# Editing a nanobody against a Chromobacterium surface-adhesin protein E-like protein

The target was a surface-adhesin protein E-like domain-containing protein from Chromobacterium, possibly just one domain of it: MLRVIAFVLALFVSSAHASSWDFTYFNPDQGALFIDSDSIAETPEGTVKFWALCAPRFERGKPVEAYAYRQSLYEVHCKQRLLAMPLTVRFDVDGASSEQAFEEAQMEDIQPDTQEDFLWTYICKPQQRPEMAVAMRQGIQIFLLEQRRYVRELLAFQHGKGR

The starting binder was a nanobody: QVQLQESGGGLVQAGGSLRLSCTTSGFTLSNLPGSWFRQAPGEEREFVGAITSDGGLTDYADSVKGRFTISRDNAKNTFYLQMNSLKTEDTAVYYCAKFDLRLLWLTGNPPFYWGQGTQVTVSS

Structure prediction before any mutation:
């Protein structure tokens, strides 16, 4: 069930305290992954919530996603290896956002070798984090601007002359 | 191959100034966003600041705002870090980096080209 109840939550996401976006993972099917290490917080229920960002890839002339990047709120249960994504915010090439909240998002089993498995490992096994994690911090805004410019150019090229 | 080279590091007294340069070389050159990072011994690499490919926007870590300024000269394939009012806490190896989405999409590698680093030492 899809609802747009989280419009107010999107404002709170953008107004969160100083963020520490770390480049953490590349998935050739889904793109580049960043985790906001300052957003990592344990809940009273013993799960961990955190924000992640995905800069998606275009595959062979077809857009994989209809947005330039997305920011998603995740909740992970480290011991049980479960993960939920109760909120995602998608940004188009002009920077306009749209939110999608899942009021009853279910914690689901994490399959091996998936983006969810990496998120679980990064959060739940911090000693196993990749050596080349790069703290983007406030610099993430420059990255997101350039990502939107890049996706805009790709879309214009696909509708114009082929390469 | 894109290669980045830092220059301008050295020893400076607290309160002093230093200017770092990052020059890009290689056959396939394009204007790319630039950034500066630093790493003190035993610490993780820390973001310092970044500049857009056209130079129209800059952003900085809170610890250096008002003291450090990034600029660029695209005709020279060079961008700069002007460091003023230096503190002993600014002592680190400074790395320049450029961000390239083509690197990500073509090779699957992290989208950064890194320089080799230049030492900045601020003495009391």
């Amino acid at each position: 069930m899809l609802r747009v109840i989280a419009f107010v939550l999107a404002l709170f996401v953008s107004s969160a305290h100083a963020s520490s976006w770390d480049f953490t993972y590349f998935n050739p099917d889904q793109g580049a992954l960043f985790i906001d290490s300052d957003s990592i917080a344990e809940t009273p229920e013993g799960t961990v919530k955190f924000w992640a960002l995905c800069a998606p890839r275009f595959e062979r002339g077809k857009p994989v996603e209809a947005y330039a990047y997305r920011q998603s709120l995740y909740e992970v249960h480290c011991k049980q290896r479960l993960l939920a994504m109760p909120l995602t915010v998608r940004f188009d090439v002009d920077g306009a956002s749209s939110e999608q909240a899942f009021e009853e998002a279910q914690m689901e089993d994490i399959q091996p070798d998936t983006q969810e498995d990496f998120l679980w490992t990064y959060i739940c096994k911090p000693q196993q984090r990749p050596e080349m994690a790069v703290a983007m911090r406030q610099g993430i805004q420059i990255f997101l601007l350039e990502q939107r410019r890049y996706v805009r150019e790709l879309l214009a090229f696909q509708h114009g002359k082929g390469r | 191959q894109v290669q980045l080279q830092e220059s301008g590091g050295g020893l400076v007294q607290a309160g002093g100034s230093l200017r770092l340069s990052c020059t890009t070389s290689g056959f396939t050159l394009s204007n790319l966003p630039g950034s500066w990072f630093r790493q003190a011994p035993g610490e993780e690499r820390e973001f310092v600041g970044a500049i857009t490919s056209d130079g129209g926007l800059t952003d900085y870590a809170d610890s250096v705002k008002g003291r450090f300024t990034i600029s660029r000269d695209n005709a020279k394939n060079t961008f700069y870090l002007q460091m003023n009012s230096l503190k002993t806490e600014d002592t680190a190896v400074y790395y320049c980096a450029k961000f390239d989405l083509r690197l990500l999409w073509l090779t699957g590698n992290p989208p950064f080209y890194w320089g080799q680093g230049t030492q900045v030492t601020v003495s009391s």

The site centred on a target helix that presented hydrophobic I142, F143 and L145 beside charged E146 and R149, with the strand residues F23 and F26 nearby. The nanobody's first two binding loops, CDR1 and CDR2, met the helix, where its D54 formed a salt bridge with target R149. CDR3 covered the target's three phenylalanines, and the framework lay against the target stretch from V134 to G139.

Residues are numbered sequentially along each chain, not by an antibody scheme, and all edits were to the binder. Every structure and binding effect here was computed rather than measured, and any could be mistaken.

1. P33R, in CDR1, gave a large predicted loss against the starting design. The proline had rested against target E146, and with arginine the binder could no longer be placed reliably. A positive charge near a glutamate looks attractive, but the position may have needed proline's compact, rigid ring.

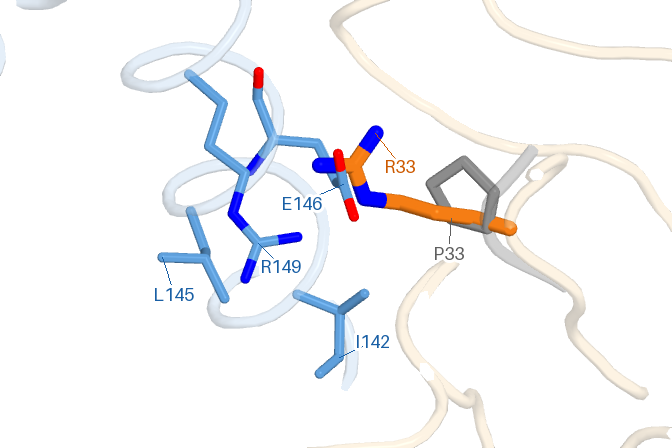
P33R laid onto the earlier pose near target I142, L145, E146 and R149, with the old side chain gray, the new one orange and target residues blue. Each close-up shows one of several predicted models, with close polar atoms joined by dashes; the discussion ignores those that don't recur across predictions.

2. T52R in CDR2, together with W105V in CDR3, made the modelled interaction much weaker. T52 had touched target I142, while W105 had spread across target G31, R57 and Y150. No dependable binding arrangement emerged. Valine offers far less surface than tryptophan, and arginine may have crowded the helix, but either edit could have been responsible.

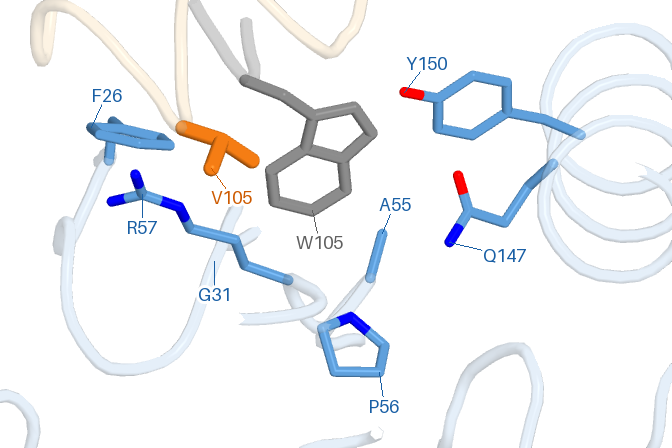
W105V laid onto the earlier pose, among target residues including G31, R57 and Y150.

3. Pairing P33K with the CDR3 edit F99Y was predicted to be very damaging. P33 had met target E146 and F99 had met target F143, but where their replacements sat was uncertain. Lysine echoed the long, positive side chain of variant 1, so it could explain the loss without any harm from tyrosine's added hydroxyl.

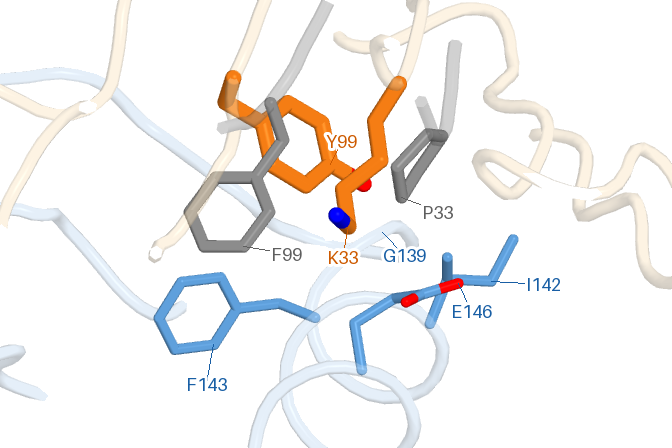
F99Y and P33K with target G139, I142, F143 and E146.

4. With A50Y and D59Y, both in CDR2, predicted binding was sharply reduced. A50 had sat against target I142, and D59 had only grazed target Q138, Q141 and I142. The variant found no trustworthy placement, perhaps because there was too little room for two aromatic rings. The starting design remained the running best.

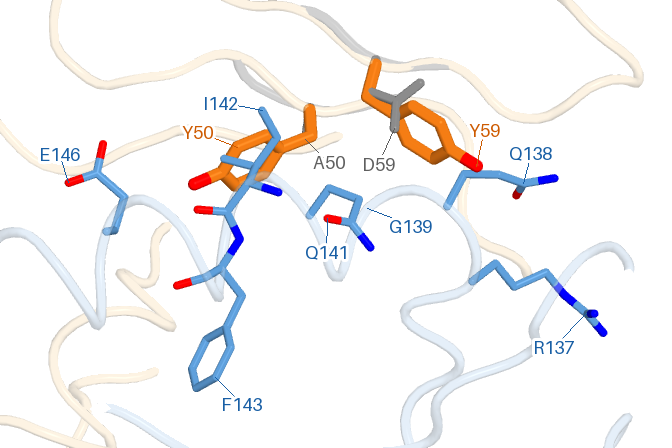
D59Y and A50Y laid onto the earlier pose, near target residues including Q138, Q141 and I142.

5. L57D in CDR2 and L104F in CDR3 brought a predicted gain. Binder L57 had hardly reached target I142 and L145, whereas aspartate formed a salt bridge with target R152. L104 had leaned on target F26, and the larger phenylalanine added target F23, A32 and F143. Binder T52 also gained target L145 and R149, and binder D59 gained L145. A charge pair and a better-filled aromatic patch were both plausible contributors, and both edits entered the running best.

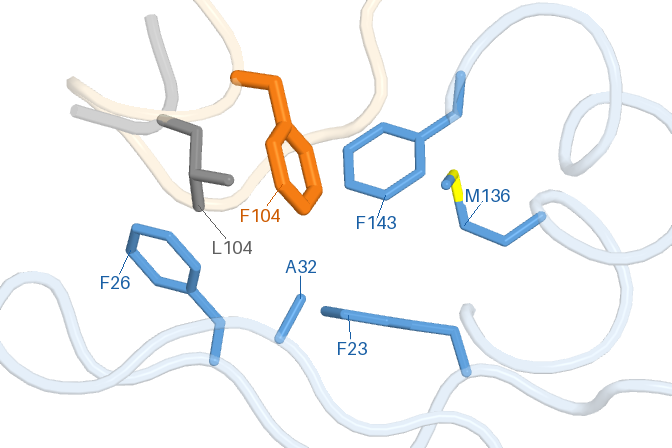
L104F with target F23, F26, A32, M136 and F143.

6. G108I, in CDR3, left the modelled interaction far weaker. The glycine had skimmed target F23 and F26. Isoleucine only brushed target M132, and binder W105 lost its contact with target R57. Glycine allows backbone shapes that a branched residue resists, so the edit may have distorted the loop.

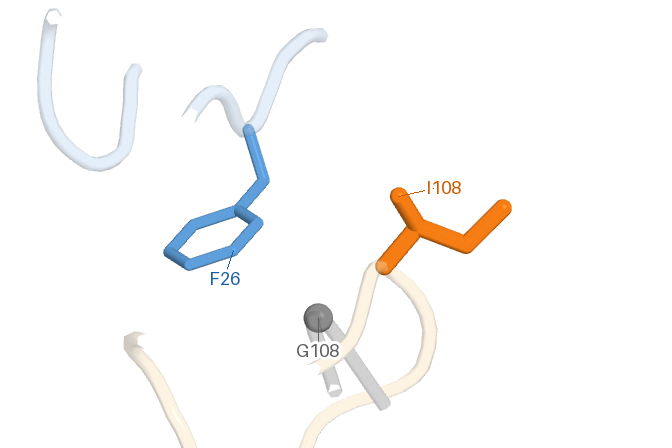
G108I beside target F26.

7. Combining I51T in CDR2 with T107I in CDR3 reduced predicted binding. Both positions had only faint contacts, which moved from target L145 to I142 and from target F26 to R57, respectively. The whole binder shifted: its F47 gained target Q138 and G139, while its P33 and S35 lost target I142. The original residues may have helped position the loops, though their direct contacts explained little.

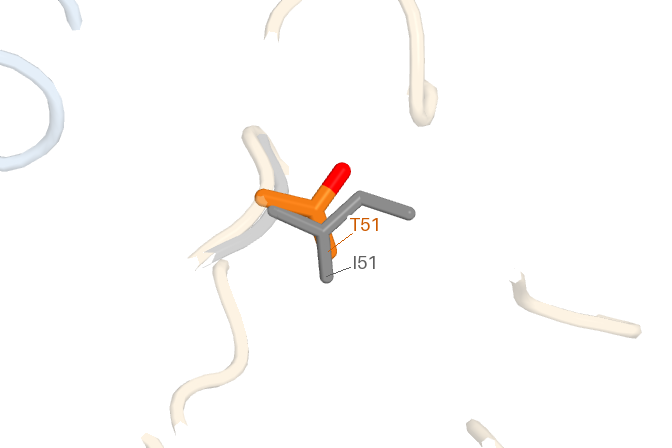
I51T with the old binder laid onto the new pose and no target residue close enough to be drawn.

8. S53H, in CDR2, was predicted to be advantageous. Serine had made backbone and side-chain hydrogen bonds to target E146, plus one to target R149. Histidine gave up the R149 bond, kept those to E146 and also lay against that glutamate. Meanwhile, binder D57 gained close contact and a salt bridge with R149. The benefit probably came from this snugger arrangement of the loop, and H53 joined the running best.

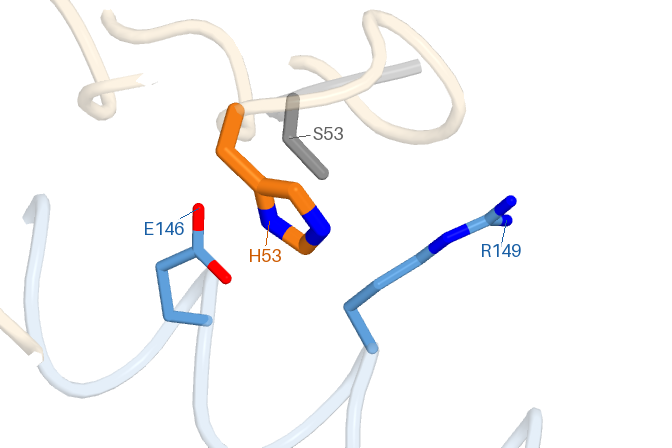
S53H with target E146 and R149.

9. P33H produced a large predicted loss. In the running best, the proline touched target I142 and E146, and with histidine the complex had no reliable arrangement. Alongside the arginine and lysine variants, this suggested that proline's small size or backbone constraint mattered more than offering E146 a polar partner.

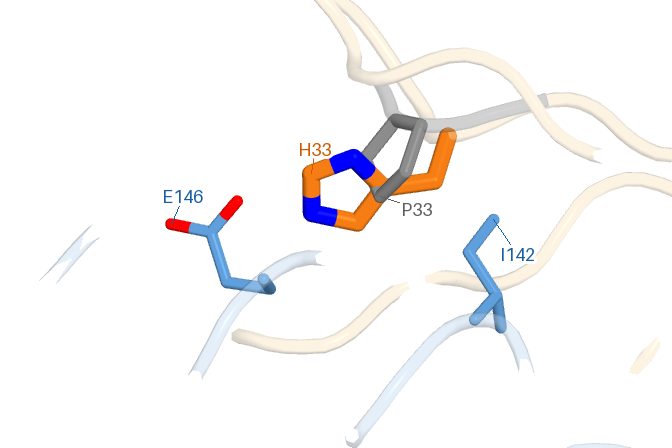
P33H with target I142 and E146.

10. L101I, in CDR3, left predicted binding essentially unchanged. Leucine had contacted target F143 and E146, and isoleucine kept only E146. The missing contact may have been dispensable because binder F99 and F104 also covered F143 in the running best. The edit was not carried forward.

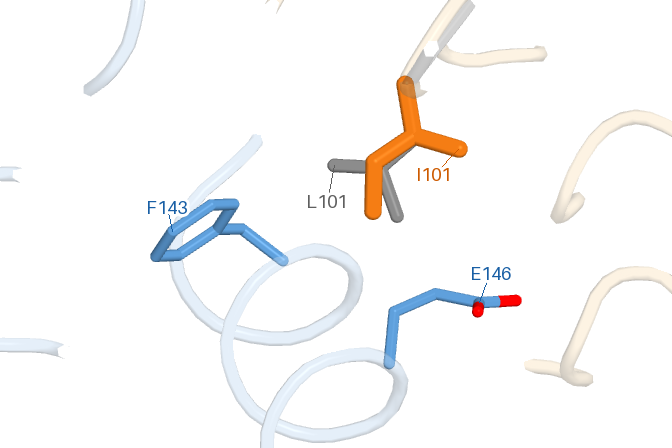
L101I with target F143 and E146.

11. D57L and F104L restored two starting residues, and the modelled interaction got weaker. Leucine at 57 lost the salt bridges to target R149 and R152 and only grazed the helix. Leucine at 104 met target F26, where phenylalanine had reached target F23, A32, M136 and F143. The binder also sat differently. This supported variant 5, again without separating the two edits.

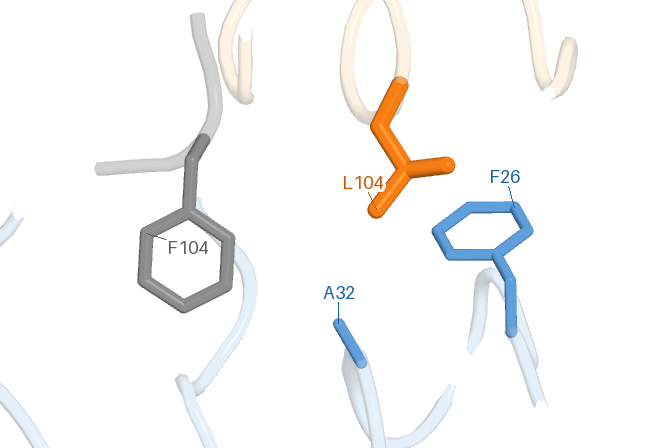
F104L near target F26 and A32, with the old binder laid onto the new pose.

12. D57Y, with P110M in CDR3, was predicted to be damaging. Tyrosine stayed against target L145 and R149, but replaced the salt bridges with a hydrogen bond to target R152. Methionine touched target M136 just as proline had, and binder H53 moved some of its contact from target E146 to R149. Losing the negative charge was a likely cause, although removing a proline could also have loosened CDR3.

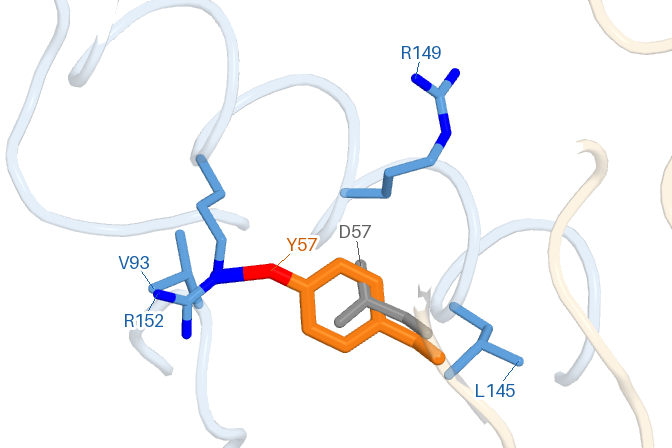
D57Y with target V93, L145, R149 and R152.

13. After P33L and T52I, predicted binding was greatly reduced. Position 33 kept target E146 but traded I142 for L145, while position 52 kept target L145 and R149 but lost E146. The binder shifted, its H53 lost the hydrogen bonds to E146, and its A50 left I142. The bulkier hydrophobic pair seemed to have pushed the loops out of register with the helix.

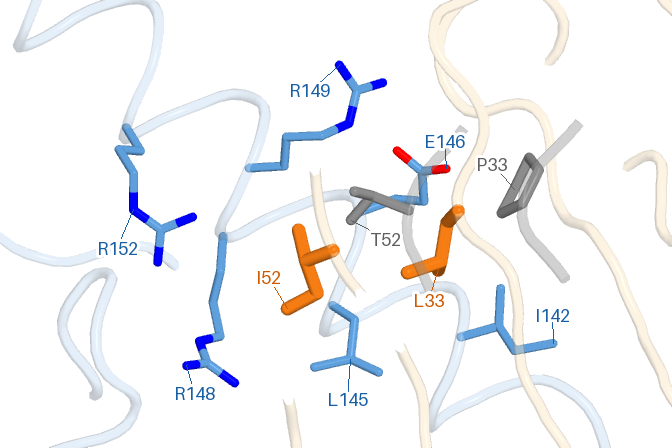
T52I and P33L with target I142, L145, E146, R148, R149 and R152.

14. H53S plus D57V made the modelled interaction much weaker. Serine hydrogen-bonded to target E146 and R149 as it had originally, without histidine's broader contact with E146. Valine retained target L145 but could not form salt bridges with target R149 or R152. A new backbone hydrogen bond from binder W105 to target R57 did not compensate. Variant 8 implied that removing histidine cost something, and the lost charge probably added to it.

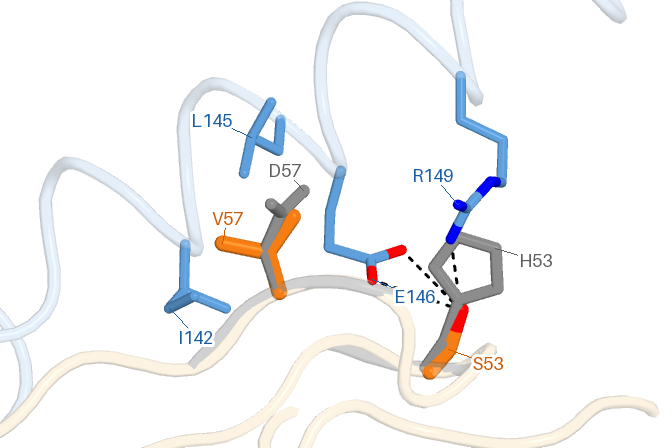
D57V and H53S near target I142, L145, E146 and R149, with the old binder laid onto the new pose.

15. S35K in CDR1 and T58F in CDR2 led to a large predicted loss. Serine had lightly touched target I142, whereas lysine hydrogen-bonded to the backbone of target A135 and Q138. Position 58 stayed marginal, brushing target I142 instead of L145. The binder moved, loosening its F47, D57 and D59 from target Q141, R149 and L145, respectively. The new hydrogen bonds apparently did not repay that displacement.

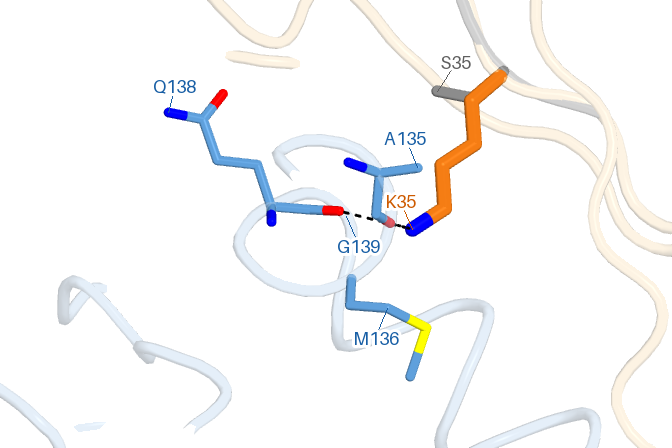
S35K near target A135, M136, Q138 and G139, with the old binder laid onto the new pose.

16. F99L and P111T, both in CDR3, improved predicted binding. Leucine kept phenylalanine's contacts with target I142 and F143 and exchanged target M136 for G139. Position 111 had no lasting target contact before or after. Elsewhere, binder D59 gained a salt bridge with target R148, and binder W105 lost target F26. A smaller side chain at 99 or a freer backbone at 111 may have let the binder settle against the helix. Both edits were kept.

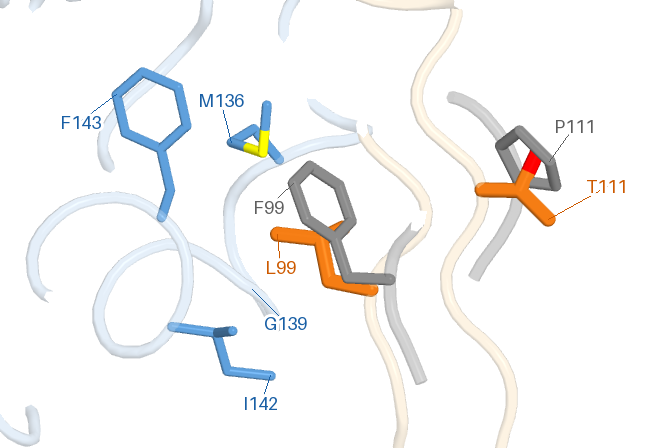
F99L and P111T with target M136, G139, I142 and F143.

Variant 16 was the best design overall, carrying S53H, L57D, F99L, L104F and P111T. It showed a large predicted gain over the start, with moderate confidence in its modelled interface.

Its sequence was: QVQLQESGGGLVQAGGSLRLSCTTSGFTLSNLPGSWFRQAPGEEREFVGAITHDGGDTDYADSVKGRFTISRDNAKNTFYLQMNSLKTEDTAVYYCAKLDLRLFWLTGNPTFYWGQGTQVTVSS

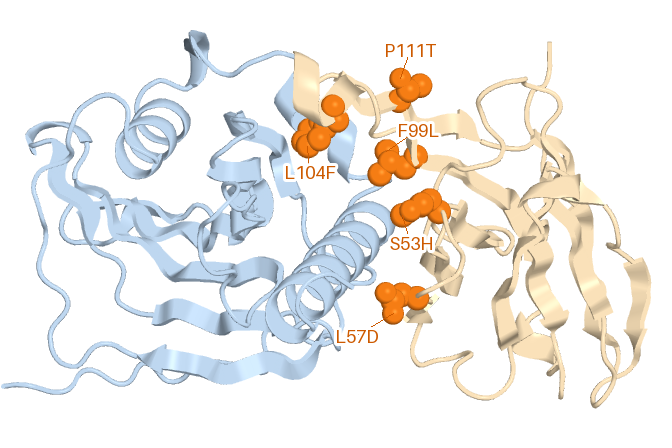
The whole final complex, with the target pale blue, the binder pale orange and side chains that differ from the start as orange spheres.

For this target, the predictions favored an acidic CDR2 facing the helix's arginines: binder D54 with R149, D57 with R149 and R152, and D59 with R148. Target E146 was best served by a hydrogen-bonding histidine at binder position 53, with compact P33 and T52 alongside. In CDR3 they favored hydrophobic side chains around target F143, with leucine at 99, leucine or isoleucine at 101, and aromatic F104 and W105 reaching toward the target's strands. Of the retained edits, only S53H was tested alone, so the others were supported as pairs.

The predictions argued against replacing binder P33 with a larger residue or G108 with isoleucine. They also disfavored every combination that removed the charge at 57 or added bulk at 35, 50 or 52, close to the helix. New contacts were no advantage when they came with a shift that broke up the existing fit.